A nanobody against a bacterial multiphosphoryl transfer protein

The starting design was a 125-residue nanobody that sat against its target, a bacterial multiphosphoryl transfer protein, using all three CDR loops and part of its framework. All structures and binding effects described here were computed, not observed.

Target sequence: MFQLSVQDIHPGEKAGDKEEAIRQVAAALVQAGNVAEGYVNGMLAREQQTSTFLGNGIAIPHGTTDTRDQVLKTGVQVFQFPEGVTWGDGQVAYVAIGIAASSDEHLGLLRQLTQY

Starting binder: QVQLVESGGGSVQAGGSLRLSCAASGNISDFITMGWFRQGPGKEREGVASILPKVRSAYYTDSVKGRFTISQDNAKNTIYLQMNSLKPEDTAMYFCAGLQLPESSYDGISIVLYWGRGTQVTVSS

The two are predicted to dock like this:
């Protein structure tokens, strides 16, 4: 399981739109030592290609493949937006998970329905 | 693999209360977020309440603020939804969900969203 500390979790945050939210997440990734300052440009560019909204109030902003060299340490920063952030197309994110990964590893949503 | 099992649903008259439980087969502190979603007749599934288990920070959709409370019991690996002052419009199938970031076999980050099977809540006028 990927390990998170409480310092990687930012409850009760606010952002006026997804660009502001992405900049907040990028700043936290910089402060934690996960990425260089320019990674935010990769994150904004990635969002413009296709939305990083996963559904169910969750977005996963991350950088383009060509900004991977700006990843200094693999990690995530988790932001909770209790009032929501519009993520385009009528979608609202209540959790944004900023992702910095230093390998060619895949980001995937594995949706699993647990039955009992 | 983590399993989420809801319980506590049922029928209640308007103004009544119910407490839903979602028992996880693993440590709930391993979830980034856990929460409750509901789907009423002829409607899309919508979020109701969620919690960040490591910091115990909760948020609620506007329609349930002040009436519903999400909480967690780490010893039982369970989250709860206390539903008070129930209204007929709260009638829905309620689903527990949890999001984890397991490490990938390729030194990456995978994102996994687990769902329970749901428990029915019916509120009569």
């Amino acid at each position: 399981m990927f390990q998170l500390s409480v310092q990687d979790i930012h409850p009760g945050e606010k952002a006026g739109d997804k660009e502001e939210a992405i900049r907040q997440v990028a700043a936290a990734l910089v402060q934690a030592g996960n990425v260089a300052e320019g990674y935010v440009n990769g994150m904004l560019a990635r969002e413009q290609q296709t939305s990083t909204f996963l559904g169910n109030g969750i977005a996963i902003p991350h950088g383009t493949t060509d900004t991977r060299d700006q990843v200094l340490k693999t990690g995530v920063q988790v932001f909770q937006f209790p009032e929501g952030v519009t993520w385009g197309d009528g979608q609202v994110a209540y959790v944004a998970i900023g992702i910095a990964a230093s390998s060619d590893e895949h980001l995937g949503l594995l949706r699993q329905l647990t039955q009992y | 693999q983590v399993q989420l099992v809801e319980s506590g649903g049922g029928s209640v008259q308007a103004g009544g209360s119910l407490r839903l439980s979602c028992a996880a087969s693993g440590n709930i502190s391993d979830f980034i977020t856990m929460g409750w979603f509901r789907q009423g007749p002829g409607k899309e599934r919508e979020g109701v309440a969620s919690i960040l288990p490591k910091v115990r920070s909760a948020y609620y959709t506007d329609s349930v603020k002040g009436r519903f409370t999400i909480s967690q019991d780490n010893a039982k690996n369970t989250i709860y939804l206390q539903m008070n002052s129930l209204k007929p419009e709260d009638t829905a199938m309620y689903f527990c969900a949890g999001l984890q970031l397991p490490e990938s076999s390729y030194d990456g980050i995978s994102i996994v969203l687990y769902w329970g099977r749901g428990t029915q809540v019916t509120v009569s006028s």

Numbering runs sequentially along each chain, with no antibody scheme. The binder's CDR1 touched target Met1, Val78 and Ile97, while CDR2 lay along the stretch from target Leu4 to Pro11 and reached Gln80, Pro82 and Tyr94. CDR3 met the target's N-terminus and hydrophobic residues including Ile58, Ile60 and Val76. From the binder's framework, Phe37 and Trp115 rested against target Asn56. Each candidate was made from, and compared with, the best design so far, called the parent sequence.

The first candidate combined E103F, G108W, I111P and V112Y in CDR3. Binder Glu103 had rested on target Met1 and Ile111 on target Leu54 and Ile60, while Gly108 and Val112 grazed target Ser103 and Leu110, respectively. What these swaps did, basically, was sharply reduce predicted binding. The pose shifted, and the aromatics all found target partners: Met1 and Phe2 for Phe103, His106 and Leu109 for Trp108, and Leu113 for Tyr112. But binder Pro111 held no steady contact, and Leu101 left target Val76. The new packing probably could not repay those losses, though no single swap could be blamed.

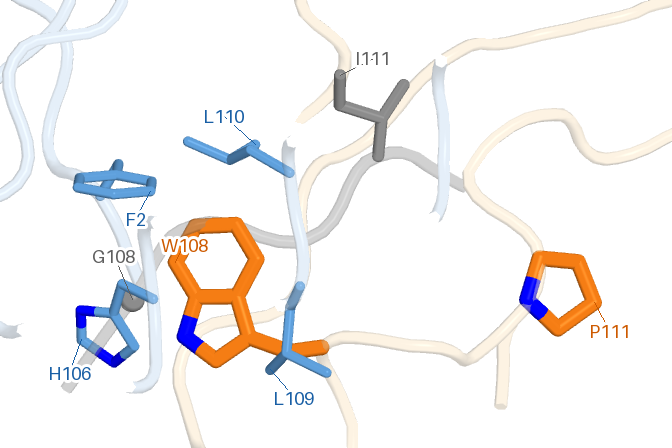
G108W and I111P near target Phe2, His106, Leu109 and Leu110, with the old binder laid onto the new pose, old side chains gray, new ones orange and target residues blue. In every panel, a dashed line is a polar contact in that particular model; the description keeps to bonds found in a majority of the models.

Next came S57R in CDR2, where the serine touched target Pro11 and hydrogen-bonded to Gln80. The variant's predicted affinity seemed far lower than that of the parent sequence. It could not be placed reliably on the target. A long, charged arginine presumably did not fit where a small hydroxyl had made a close polar contact.

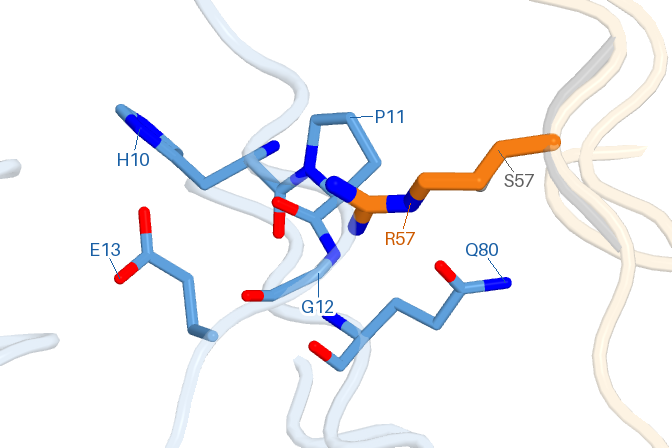
S57R laid onto the earlier pose, beside target His10 through Glu13 and Gln80.

Another candidate joined S57G, A58G, L99M and L113G. Binder Ser57 had its bond to target Gln80, which Ala58 only brushed; Leu99 lay against target Ile58, and binder Leu113 skimmed target Asn56 and Leu110 through Gln112. With these swaps, the complex was expected to be less stable. Met99 kept the Ile58 contact, and Gly113 made backbone hydrogen bonds with target Arg111 and Leu113, but Gly57 scarcely reached Gln80. Losing the serine's bond, or loosening the chain with three glycines, may have outweighed the additions.

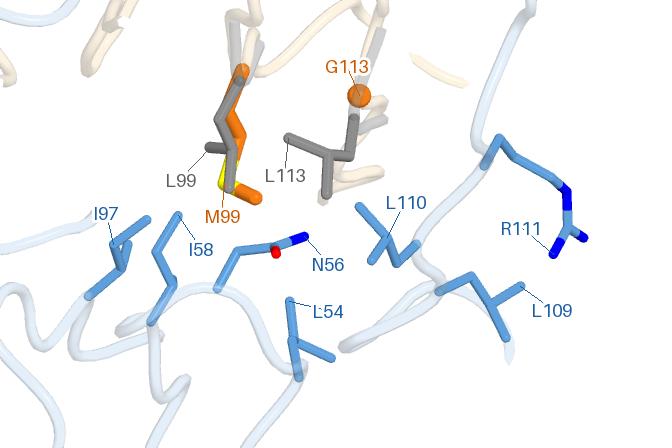
L113G and L99M among target Asn56, Ile58, Ile97 and Arg111.

A58P alone replaced the CDR2 alanine that brushed target Gln80. The computed binding call was a gain, and this became the parent sequence. Pro58 touched Gln80 just as lightly, so contacts did not explain it. Proline restricts the backbone and may have steadied the neighbouring Ser57 and Tyr59 in their binding positions.

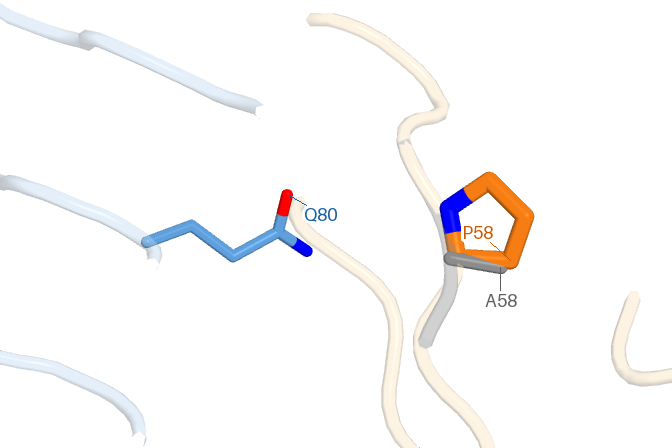
A58P beside target Gln80.

Y106L changed a CDR3 tyrosine that had no lasting contact with the target. It yielded a binder predicted to grip less firmly than the parent sequence. The leucine made no lasting contact either, leaving the loss unexplained at the interface; perhaps the ring had helped support the loop.

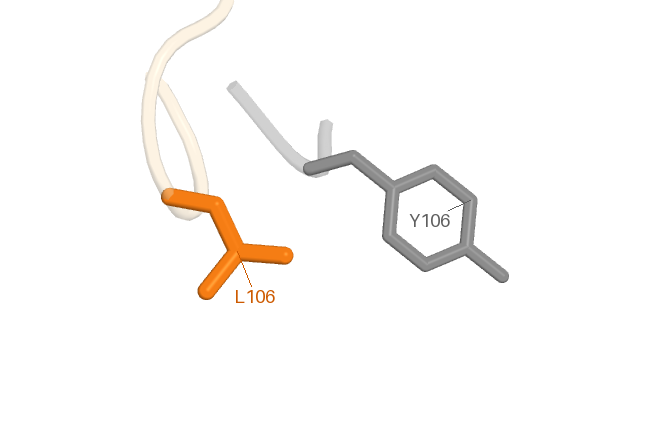
Y106L with the old binder laid onto the new pose and no target residue near enough to draw.

One position along, D107Y replaced an aspartate that grazed target Ser102 and Ser103. Its effect was to cut predicted binding steeply. No dependable pose emerged, so the cause was uncertain, but a bulky ring may have been hard to house at this point in CDR3.

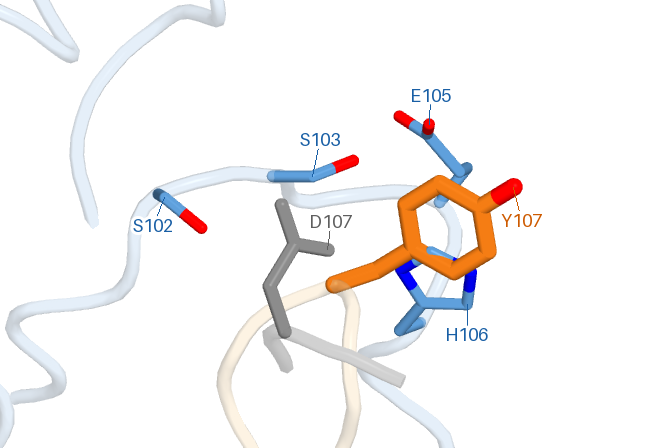
D107Y laid onto the earlier pose, near target Ser102, Ser103, Glu105 and His106.

In CDR2, L52H exchanged a leucine that lay against target Pro11 and Gln80. Compared with the parent sequence, modelled affinity appeared much lower. The binder's placement became uncertain. Histidine is flatter and more polar than leucine, and probably made a poor substitute against the nonpolar proline ring.

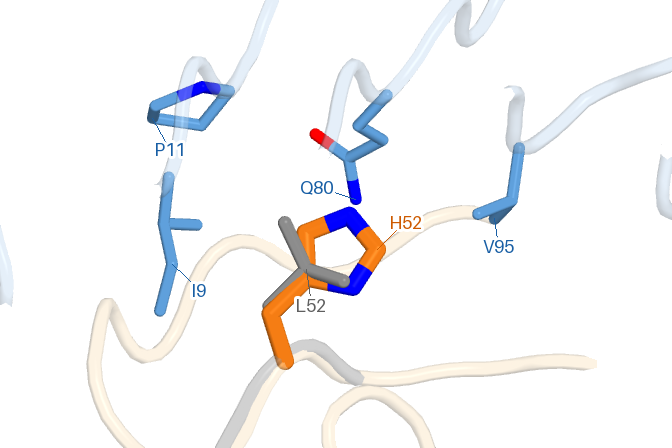
L52H laid onto the earlier pose, with target Ile9, Pro11, Gln80 and Val95.

I32R, D107K, S110G and L113I came together. Binder Ile32 had covered target Val78 and Ile97, Asp107 grazed the two target serines, Ser110 had no steady partner, and Leu113 now leaned on target Asn56. Once the binder acquired these swaps, the complex was predicted to be far less stable. There was no trustworthy pose to inspect. A charged arginine facing two hydrophobic strand residues was a plausible culprit, but its effect was not isolated.

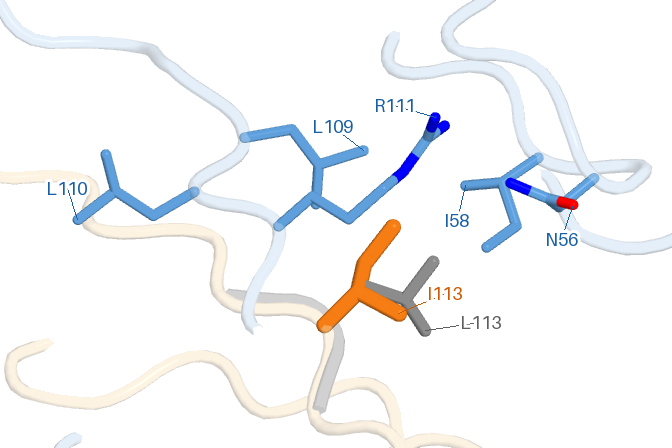
L113I laid onto the earlier pose, near target Asn56, Ile58 and Leu109 through Arg111.

P58N revisited the binder proline at the fringe of target Gln80. The prediction here was a large loss. Asn58 held no steady contact, and binder Ser57 lost a backbone hydrogen bond to Gln80. That fitted the idea that proline, more than alanine or asparagine, held this stretch of backbone in a useful shape.

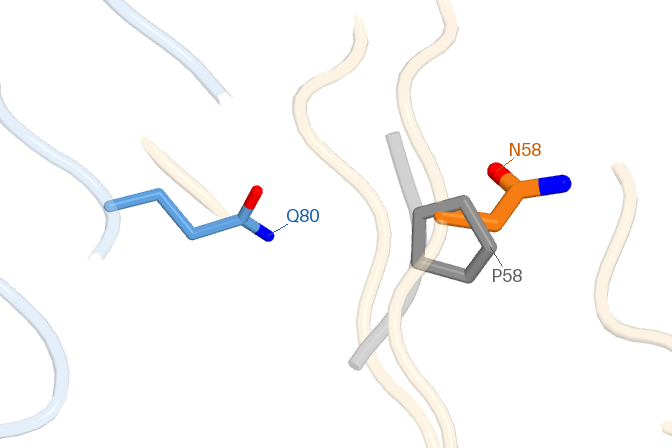
P58N beside target Gln80.

D107P put proline in place of the aspartate near target Ser102 and Ser103. The resulting binder was expected to hold the target far less firmly than the parent sequence did. The pose moved, with Pro107 only skimming target His106 and Leu109, although binder Glu103 picked up target Met1. Proline may have forced an unsuitable bend in the loop.

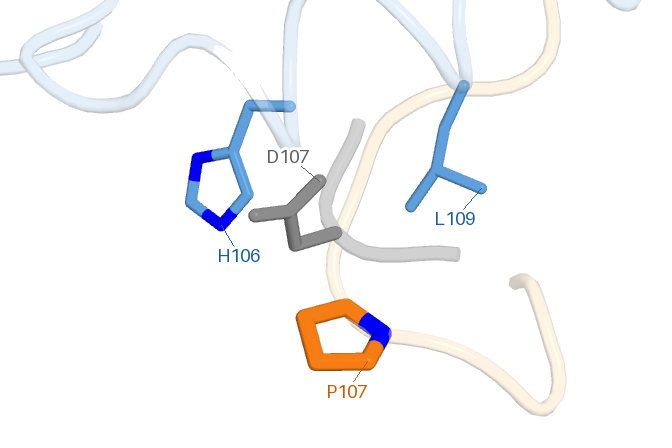
D107P near target His106 and Leu109, with the old binder laid onto the new pose.

L52N put a small amide where leucine met target Pro11 and Gln80. What it did was greatly weaken predicted binding. As with histidine, no reliable placement was found. Two differently shaped polar residues had now failed, suggesting that this position needed hydrophobic packing.

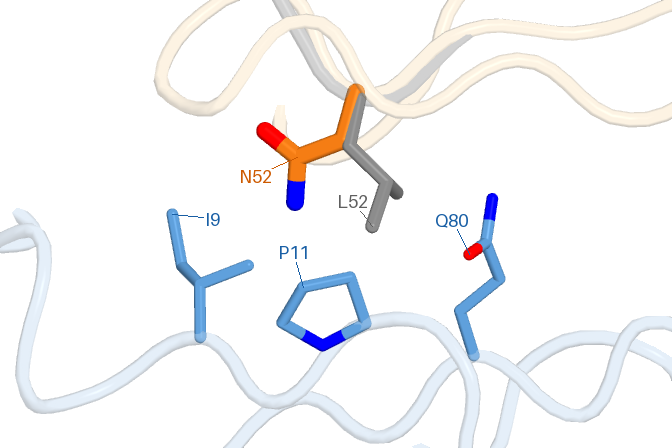
L52N laid onto the earlier pose, with target Ile9, Pro11 and Gln80.

I32V trimmed one carbon from the CDR1 residue covering target Val78 and Ile97. Seemingly, computed affinity was higher than for the parent sequence, and the swap was carried forward with A58P. In this model Val32 kept Val78 but not Ile97, and binder Leu101 stopped packing against target Phe2, so the contacts did not account for the gain. The smaller side chain, still branched and hydrophobic, may simply have seated more easily.

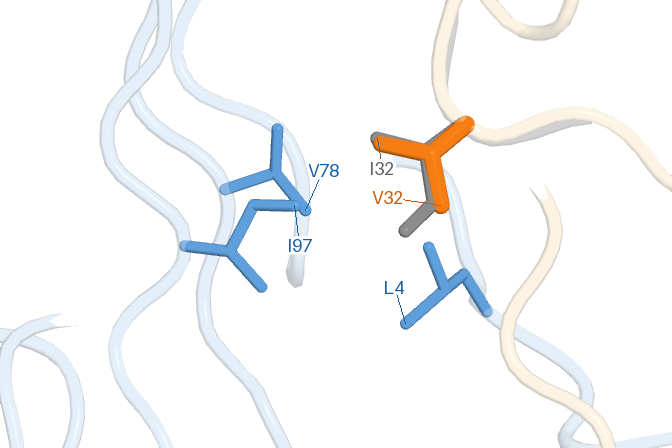
I32V with target Leu4, Val78 and Ile97.

L52N was then tried on this new parent sequence, in which the leucine rested on target Gln80. With the asparagine in place, the modelled complex was far less stable. Again the pose was unresolved, and the apparent need for a nonpolar side chain had survived the change in CDR1.

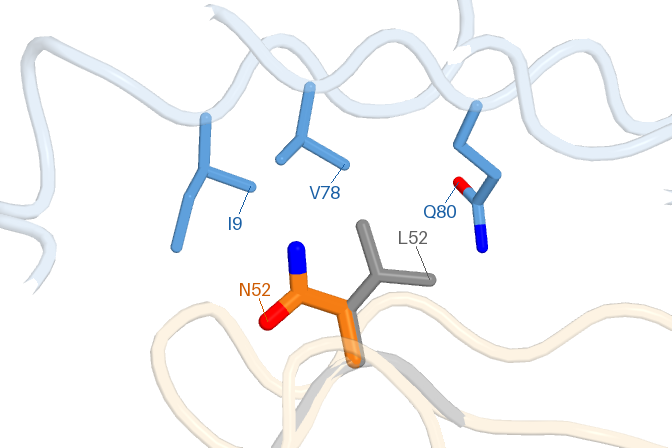
L52N laid onto the earlier pose, with target Ile9, Val78 and Gln80.

The following candidate carried K54L, D107G, L113F and Y114L. Binder Lys54 had lain against target Leu4 and Ile9, hydrogen-bonding to the Leu4 backbone, and Asp107 now bonded to target Ser102. Binder Leu113 touched target Asn56 and Gln112 and made backbone bonds with target Arg111 and Leu113; binder Tyr114 rested on that same target leucine. The computed call was a gain, and all four swaps entered the parent sequence.

Binder Leu54 kept the lysine's packing without its hydrogen bond, and Phe113 lay against target Asn56 and Ile58. Gly107 grazed target Thr74 and Glu105, while Leu114 had no steady partner. Nonpolar packing may have been worth more than the surrendered bonds, and glycine may have allowed a turn that tyrosine and proline did not, but the credit belonged to the set.

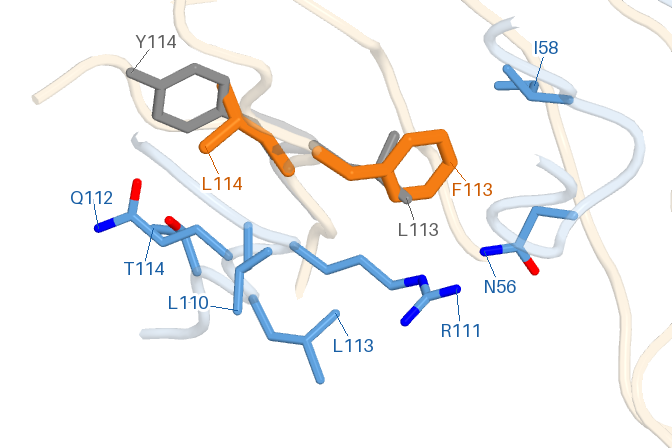
L113F and Y114L near target Asn56, Ile58 and Leu110 through Thr114.

P102E replaced a CDR3 proline resting on target Met1. It gave a binder predicted to grip about as firmly as the parent sequence, which was retained. Glu102 only brushed target Phe2, and binder Glu103 lost Met1, while binder Leu54, Leu101 and Ile109 gained target Ser5, Phe2 and Ile99, respectively. These small changes plausibly cancelled.

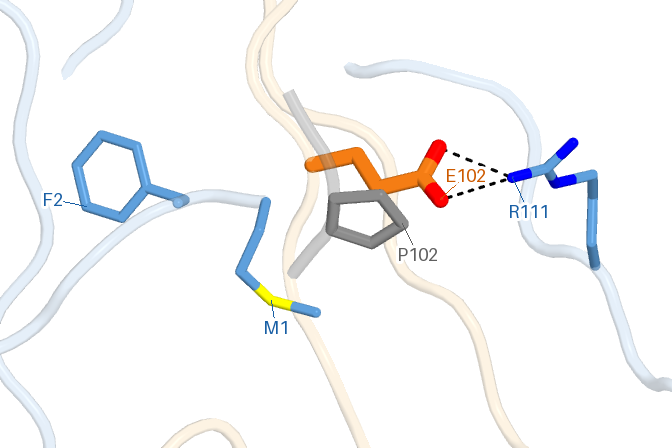
P102E with target Met1, Phe2 and Arg111.

V55L, L101T, S110Y and F113V were tried as a group. Binder Val55 had nestled among target Val6, Ile9 and Pro11, and Leu101 paired its backbone with target Phe2 while touching Val76. Ser110 skimmed target Leu109, and Phe113 covered target Asn56 and Ile58. Together the swaps lowered predicted binding severely. Leu55 kept its partners, Tyr110 settled on Leu109, and Val113 made a backbone bond to target Arg111. However, Val113 lacked the ring's packing, and Thr101 lost the Phe2 bond and hardly reached Val76. Binder Asp30, Val32 and Ser57 also let go of target Met1, Ile97 and Pro11, respectively. Shrinking positions 101 and 113 was a likely cause, though neither swap was tested alone.

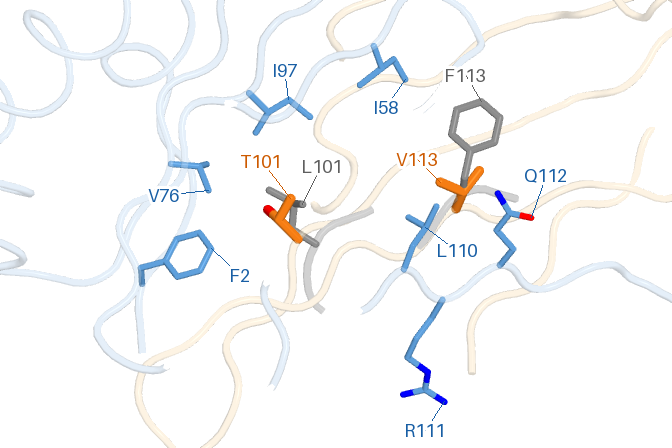
F113V and L101T with target Phe2, Ile58, Val76 and Arg111.

The best design overall carried I32V, K54L, A58P, D107G, L113F and Y114L. It was predicted to bind far better than the start, with a confidently modelled interface.

Final binder: QVQLVESGGGSVQAGGSLRLSCAASGNISDFVTMGWFRQGPGKEREGVASILPLVRSPYYTDSVKGRFTISQDNAKNTIYLQMNSLKPEDTAMYFCAGLQLPESSYGGISIVFLWGRGTQVTVSS

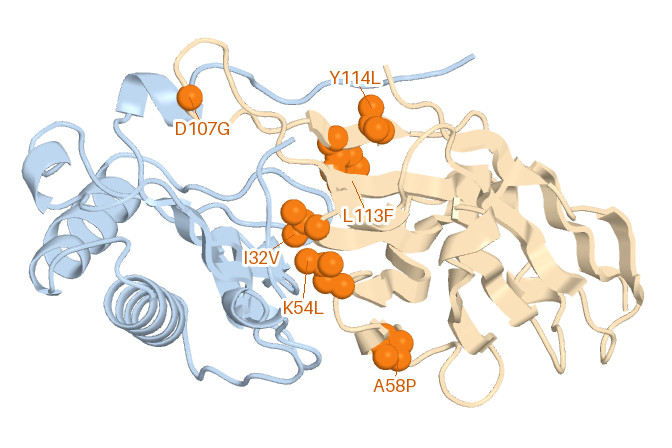
The whole final complex, with the target pale blue, the binder pale orange and side chains that differ from the start as orange spheres.

The predictions favored a largely hydrophobic binding face with a few well-placed hydrogen bonds. In the binder's CDR2, that meant aliphatic residues at 52, 54 and 55 against target Leu4, Val6, Ile9 and Pro11, a small serine at 57 bonding to target Gln80, and proline at 58. In CDR1, valine at 32 suited target Val78 and Ile97, touching both in the final model. In CDR3, the favored design kept Leu101 on target Phe2 and Val76, Leu99 on Ile58 and Ile111 on Ile60, with Phe113 joining the framework aromatics around target Asn56.

The predictions argued against polar residues at binder position 52, arginine at 57, asparagine at 58, leucine at 106, and tyrosine or proline at 107. They also disfavored sets of swaps that added aromatic contacts while giving up established hydrophobic packing, and they called for care even at loop positions that hardly touched the target.